# Mutations in a minibinder against a Fido domain-containing protein

The target was a Fido domain-containing protein from *Corynebacterium diphtheriae*.

Target sequence: MSGNSGASPQDMVKKLVYLSCTLNQKCGQRTGPHREPEPFLGFSVRDRSGLEGAIASVFQSSFDVLLYPTIYDQAAALLFKLANGHYFQDGNKRTAFHLCLAYLRANNVHVSPPRSDDVITLLQTTVSRSGSQENGIAFVRQKLLDWTVD

Starting binder, 68 residues: MELIKREKWHDKETGKELTADVYKDGDNYVIRFYDGDEFILELRATTEKEAFAFAKMVILVYALEDLE

A model of the two together, with the target as the first chain:
């Protein structure tokens, strides 16, 4: 009966995949300055299995220790992986940013980030500046910490 | 099922109102989302923490109109 929702990490991944697609769709609707009918970018998931794999990797563990142990680690991994993985036809960075914010806020982490355009610009240079995925995630994590408000 | 938490969001300018009702159903949790009186989706969770987090996440996602 509840088998599809029984495994906690797998169930979490499916919900985050759903929300990322919903956010991508909403981001596409927001690109029009007059709110006129526009193609929904969320209907253009380019690589669904890659998206699911990327999100699943955020909650991966080794020897019963989470690879991304804190909410900040997980949020940074979500943001970096989705921003750079090209799982959507368009709006990848914006989608990743809003999923990251929602994840933080839902887990009671309150951030006051710059405007999304400034964050997207920052993300565009993260891979070249860091030299590796894990360095890029660490850079993003530090930015989320810098934006945190008490 | 027993309602254990209700998350609400309200836009004063448009009157838009979003609700997430979290129910405990045996060993599982059910989250139902509404826009006004209109049901929009249902999610399931196996822990209370997950259910509350997703209730907040969906509300935040559906409340987004313009982030800039």
């Amino acid at each position: 009966m509840s088998g599809n929702s029984g495994a906690s990490p797998q169930d979490m991944v499916k919900k985050l995949v759903y929300l990322s697609c919903t956010l991508n769709q909403k981001c596409g609707q927001r690109t029009g300055p007059h709110r006129e009918p526009e193609p929904f970018l969320g209907f253009s998931v380019r690589d669904r299995s890659g998206l699911e794999g990327a999100i699943a990797s955020v909650f991966q563990s080794s020897f019963d220790v989470l690879l991304y142990p804190t909410i900040y680690d997980q949020a940074a991994a979500l943001l970096f992986k989705l921003a750079n993985g090209h799982y959507f036809q368009d709006g990848n960075k914006r989608t990743a940013f809003h999923l990251c914010l929602a994840y933080l806020r839902a887990n009671n982490v309150h951030v006051s980030p710059p405007r999304s355009d400034d964050v997207i610009t920052l993300l565009q240079t993260t891979v070249s500046r860091s030299g590796s995925q894990e360095n890029g995630i660490a850079f993003v994590r530090q930015k989320l910490l810098d934006w945190t408000v008490d | 099922m027993e309602l254990i938490k209700r998350e609400k969001w309200h836009d004063k300018e448009t009157g838009k109102e979003l609700t997430a009702d979290v129910y405990k159903d045996g060993d599982n949790y059910v989250i139902r989302f509404y826009d006004g009186d209109e049901f929009i989706l249902e999610l399931r969770a196996t822990t209370e923490k997950e259910a509350f987090a997703f209730a907040k996440m969906v509300i935040l996602v559906y409340a987004l109109e313009d982030l800039e």

All structures and effects on binding reported here came from computation, not experiment.

## Trial 1: M57I

Scoring M57I suggested poorer binding than the starting design, which remained the reference. The binder's helical M57 had rested against target L16, L19, A102, Y103 and A106. The variant could not be placed reliably, but β-branched isoleucine may have fitted this hydrophobic patch less well than long, flexible methionine.

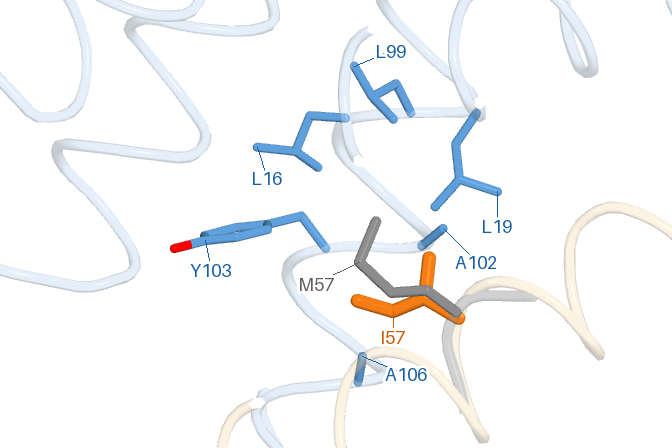
M57I laid onto the earlier pose near target L16, L19 and Y103, with the old side chain gray, the new one orange and target residues blue. Dashes in these pictures mark polar contacts in a single prediction; the text counts only contacts that most of the models share.

## Trial 2: M57L/D66N

Compared with the reference, M57L/D66N showed a predicted loss of affinity and was discarded. It reshaped the same hydrophobic side chain and neutralized the binder's loop residue D66, which had formed a salt bridge with target R30. No dependable pose emerged, and the mutations' effects could not be separated.

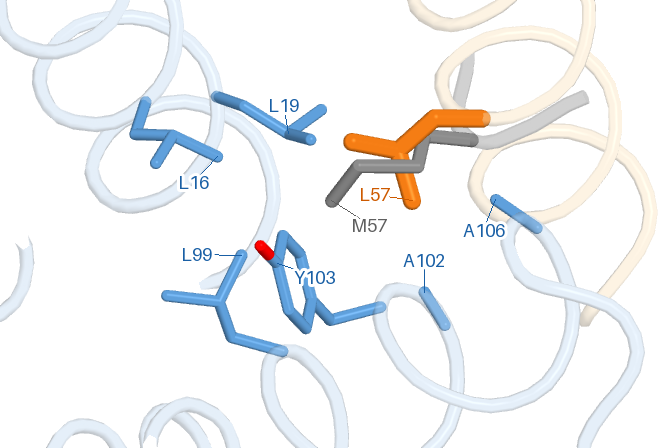
M57L near target L16, L19, A102 and Y103.

## Trial 3: Y62K/L67Y

The Y62K/L67Y variant was predicted to bind less tightly than the reference. The binder's helical Y62 had hydrogen-bonded to target Y18 and touched T22, while its loop residue L67 lay against target R30 and H98. Losing the first ring or accommodating the new one could have been costly, but the variant's pose was uncertain.

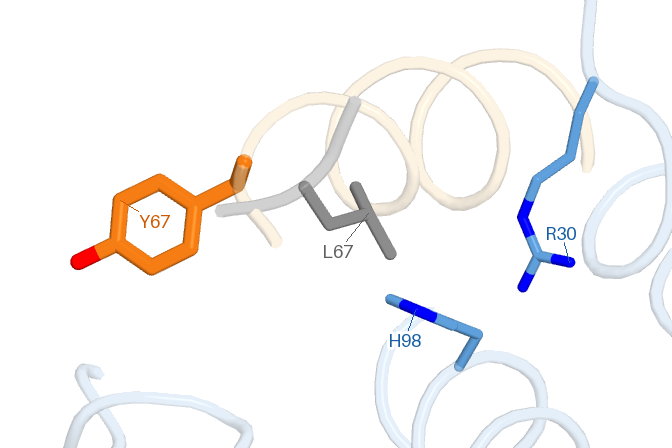
L67Y near target R30 and H98.

## Trial 4: E68Q

E68Q was predicted to be affinity-reducing. The binder's terminal E68 had sat near the like-charged target D117, so an amide might have relieved repulsion. Instead, the complex could not be modelled with confidence, and the earlier contacts did not explain the loss.

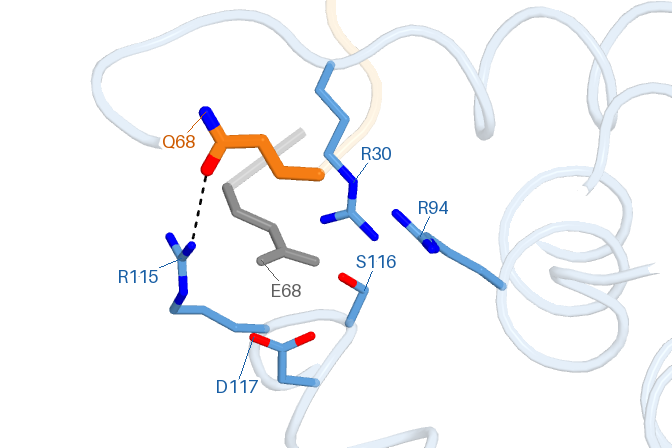
E68Q near target R115, S116 and D117.

## Trial 5: L60W/V61A

L60W/V61A weakened predicted binding. In the binder's helix, L60 had leaned on target R105, and V61 on target L19, T22 and L23. Tryptophan may have crowded its site, or alanine left a gap; without a trustworthy pose, neither could be singled out.

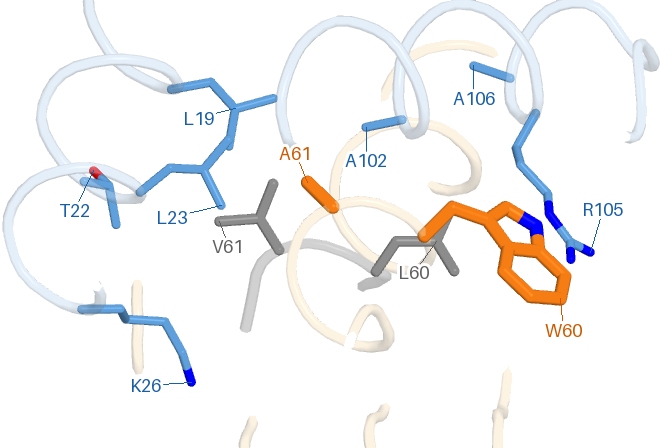
L60W/V61A near target L19, T22, L23 and R105.

## Trial 6: L67R

L67R in the binder was computed to weaken binding, leaving the starting design as the reference. It put a positive charge where leucine had met target R30 and H98. Repulsion was conceivable, though the pose was unresolved. Since the variant with uncharged tyrosine had also fared worse, size may have mattered too.

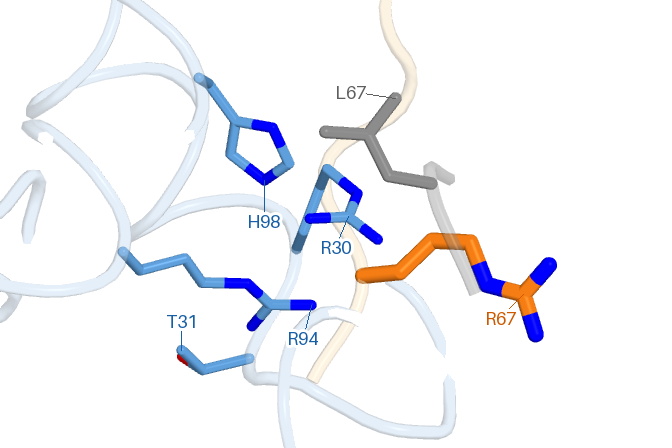
L67R laid onto the earlier pose near target R30 and H98.

## Trial 7: L43M

Scoring L43M suggested much better binding, and the variant became the reference. On the binder's fourth strand, leucine had contacted target K15; methionine kept that contact and also reached target Y18. Its unbranched, sulfur-containing side chain probably suited both the lysine's aliphatic stem and the aromatic ring.

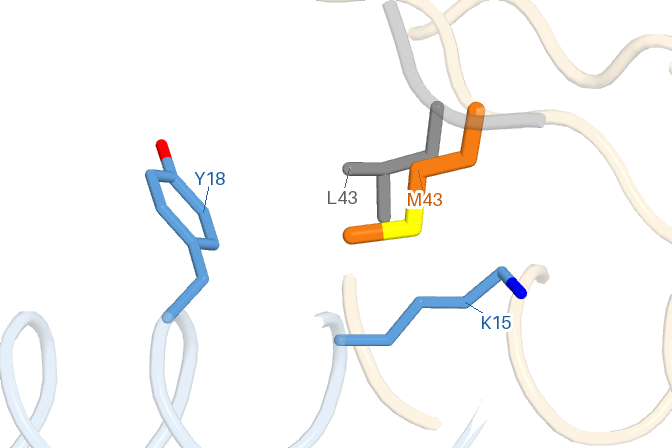
L43M near target K15 and Y18.

## Trial 8: D66N

Compared with the reference, the binder carrying D66N showed a predicted gain in affinity, and the mutation joined L43M. In the reference, binder D66 no longer paired with target R30 and only grazed T31, while asparagine made no persistent target contact. Removing an unpaired charge may have helped, although no new contact accounted for the gain.

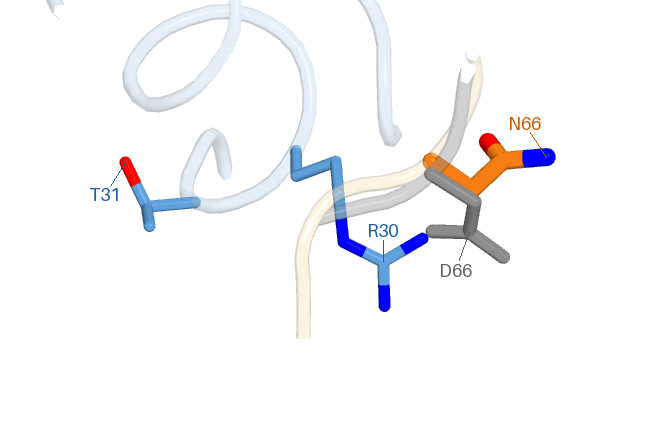
D66N near target R30 and T31.

## Trial 9: E50R

The E50R variant was predicted to bind far less tightly than the reference. The binder's helical E50 had touched target M12 and formed a salt bridge with K15. The variant adopted a different pose, with arginine merely brushing target M1. A long, positive side chain seemed poorly suited to this site.

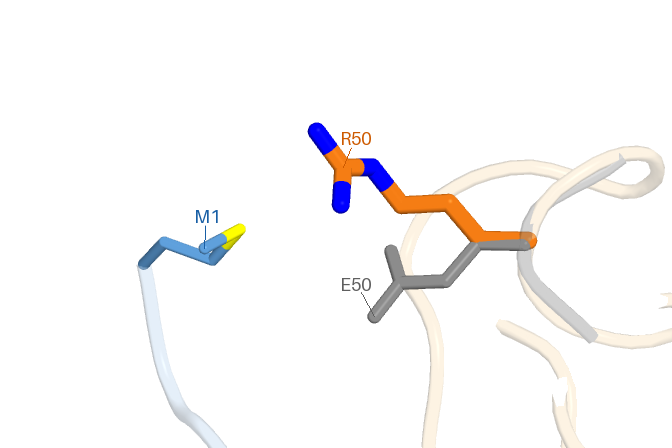
E50R near target M1, with the old binder laid onto the new pose.

## Trial 10: E50R/E68S

E50R/E68S was predicted to be strongly affinity-reducing, and no credible pose was found. Besides reversing the charge beside target K15, it shortened binder E68, which in the reference made a backbone hydrogen bond with target S116. E50R alone had caused a large loss, so serine's contribution remained unknown.

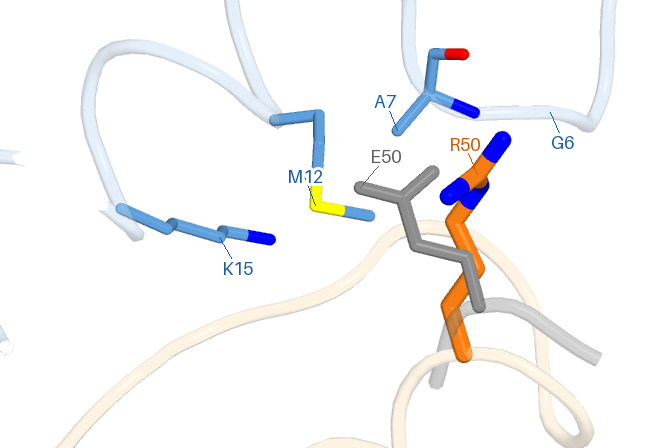
E50R near target M12 and K15.

## Trial 11: M57A/L60A

M57A/L60A greatly weakened predicted binding. Binder A57 touched target A102, R105 and A106 but lacked methionine's contacts with L16, L19, L99 and Y103; binder A60 still met target R105. The pose shifted, moving binder V61 from target L19 and T22 toward H98 and A102. Lost hydrophobic bulk probably unseated the helix, though the mutations were not tested separately.

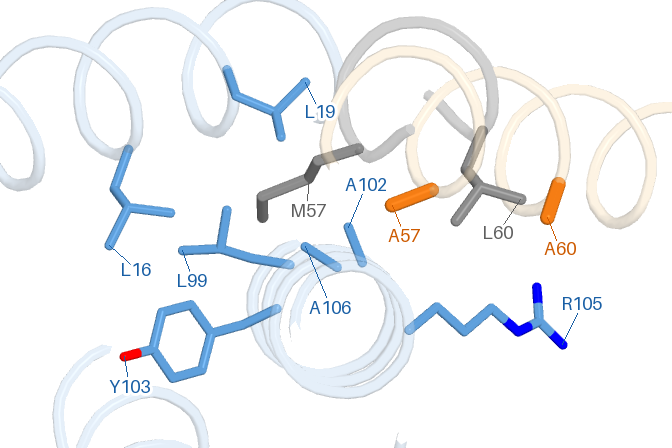
M57A/L60A near target L16, L19, Y103 and R105.

## Trial 12: F54W/K56E

F54W/K56E in the binder was computed to weaken binding sharply. In its helix, F54 had covered target M12, K15, L16 and L19, while K56 touched target R105 and A106 and hydrogen-bonded to the R105 backbone. Tryptophan may have been too large, and glutamate could not donate that bond, but the variant lacked a reliable pose to test either idea.

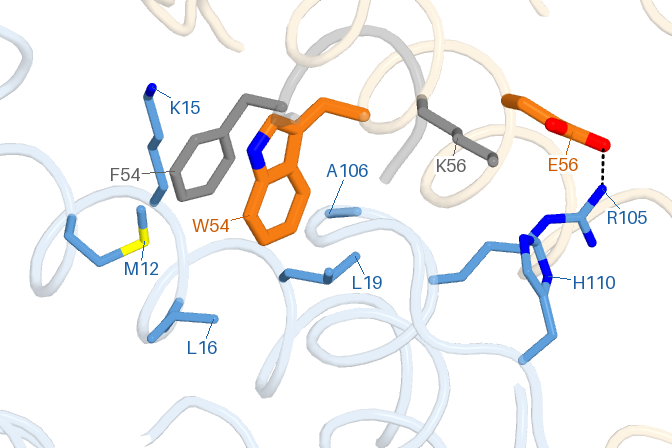
F54W/K56E near target M12, K15, L19 and R105.

## Trial 13: A45L

Scoring A45L suggested much poorer binding, so L43M/D66N remained the reference. On the binder's fourth strand, A45 had made no lasting target contact. Leucine reached target K15, but binder E50 lost its salt bridge to that lysine, and binder E68 its backbone hydrogen bond with target S116. The added bulk apparently disturbed more than it contributed.

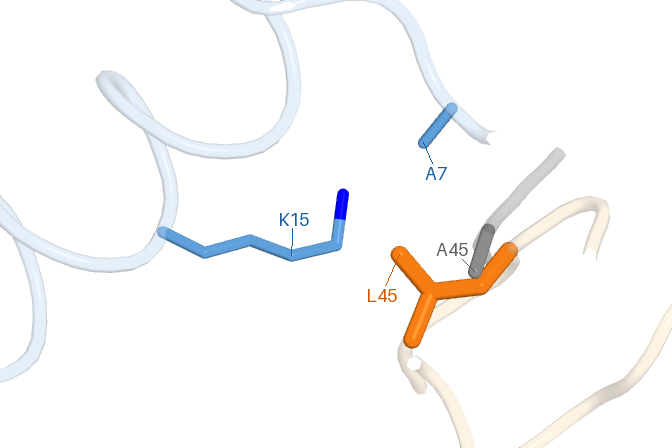
A45L near target A7 and K15.

## Trial 14: T47V/A53I

Compared with the reference, T47V/A53I showed a predicted gain in affinity, and both mutations were carried forward. The binder's loop position 47 only skimmed target A7, before and after. In its helix, A53 had touched target A106, whereas isoleucine also reached M12 and N107. This fuller packing plausibly helped, although neither mutation was isolated.

Binder T46 gained a hydrogen bond to target D11. Meanwhile, binder F54 left target M12 and L16, and binder E50 lost its salt bridge with target K15 and approached the like-charged D11. That bridge thus appeared dispensable.

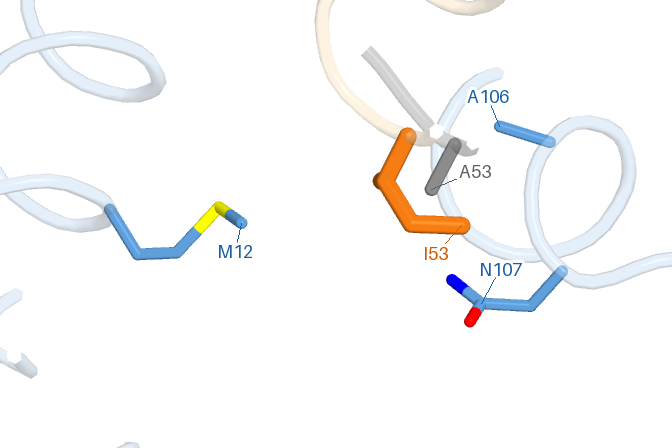
A53I near target M12, A106 and N107.

## Trial 15: M57L/E68S

The M57L/E68S variant was predicted to bind far less tightly than the new reference. Binder L57 kept target L19 and A102 and gained A106, but missed L16 and Y103. Binder position 68 made only glancing contacts with either side chain. Elsewhere, binder T46 lost its hydrogen bond to target D11, and binder F54 left target L19. Leucine's shorter reach fitted the earlier losses at position 57, though serine could have contributed.

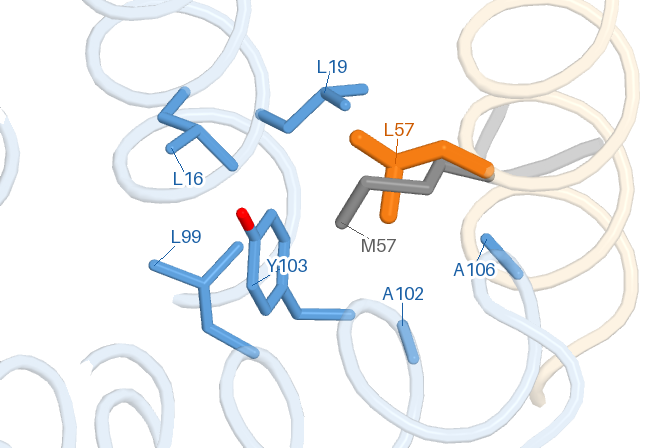
M57L near target L16, L19, A102 and Y103.

## Trial 16: E50R

E50R was predicted to be strongly affinity-reducing in this background too, and was discarded. Arginine replaced a like charge near target D11, kept contact with M12 and hydrogen-bonded to the S8 backbone. However, binder T46 lost its bond to target D11, and binder F54 its contact with target L19. With no salt bridge left to break, arginine's bulk or charge more likely disturbed the neighboring interactions.

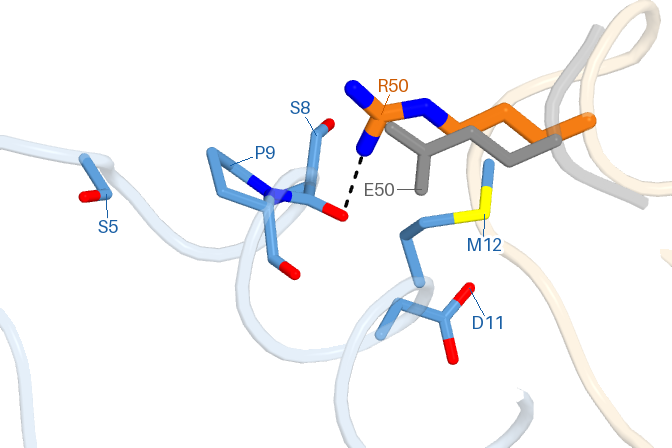
E50R near target S8, D11 and M12.

## The final design

The best design carried L43M/T47V/A53I/D66N. It had a confidently modelled interface and was predicted to bind far better than the starting design.

Final sequence: MELIKREKWHDKETGKELTADVYKDGDNYVIRFYDGDEFILEMRATVEKEAFIFAKMVILVYALENLE

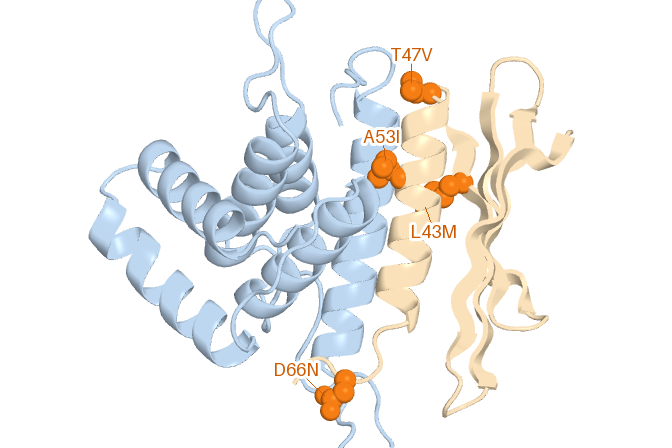
The final complex, with the target pale blue, the binder pale orange and the mutated side chains as orange spheres.

## What the target favored

The predictions favored a hydrophobic binder helix against the target's helical surface. Binder M57 spanned target L16, L19, A102 and Y103, and every variant replacing it fared worse. Binder F54, V58 and V61 also covered target L19, with L60 against target A102 and R105. Binder I53, introduced alongside V47, extended the packing to target M12 and N107.

On the binder's strand, the predictions favored methionine at 43, against target K15 and Y18, and a small residue at 45. Hydrogen bonds from binder T46, R44, Y62 and L64 to target D11, K15, Y18 and K26, respectively, accompanied the packing. In the binder's tail, asparagine was preferred at 66 once aspartate lacked a partner, and leucine at 67 beside target H98.

The predictions disfavored branched or short residues at binder position 57, leucine at 45, arginine at 50 or 67, and glutamine at 68. Tryptophan at 54 or 60 was suspect, though tested only in pairs. Overall, well-fitted hydrophobic side chains appeared to matter more than any particular salt bridge.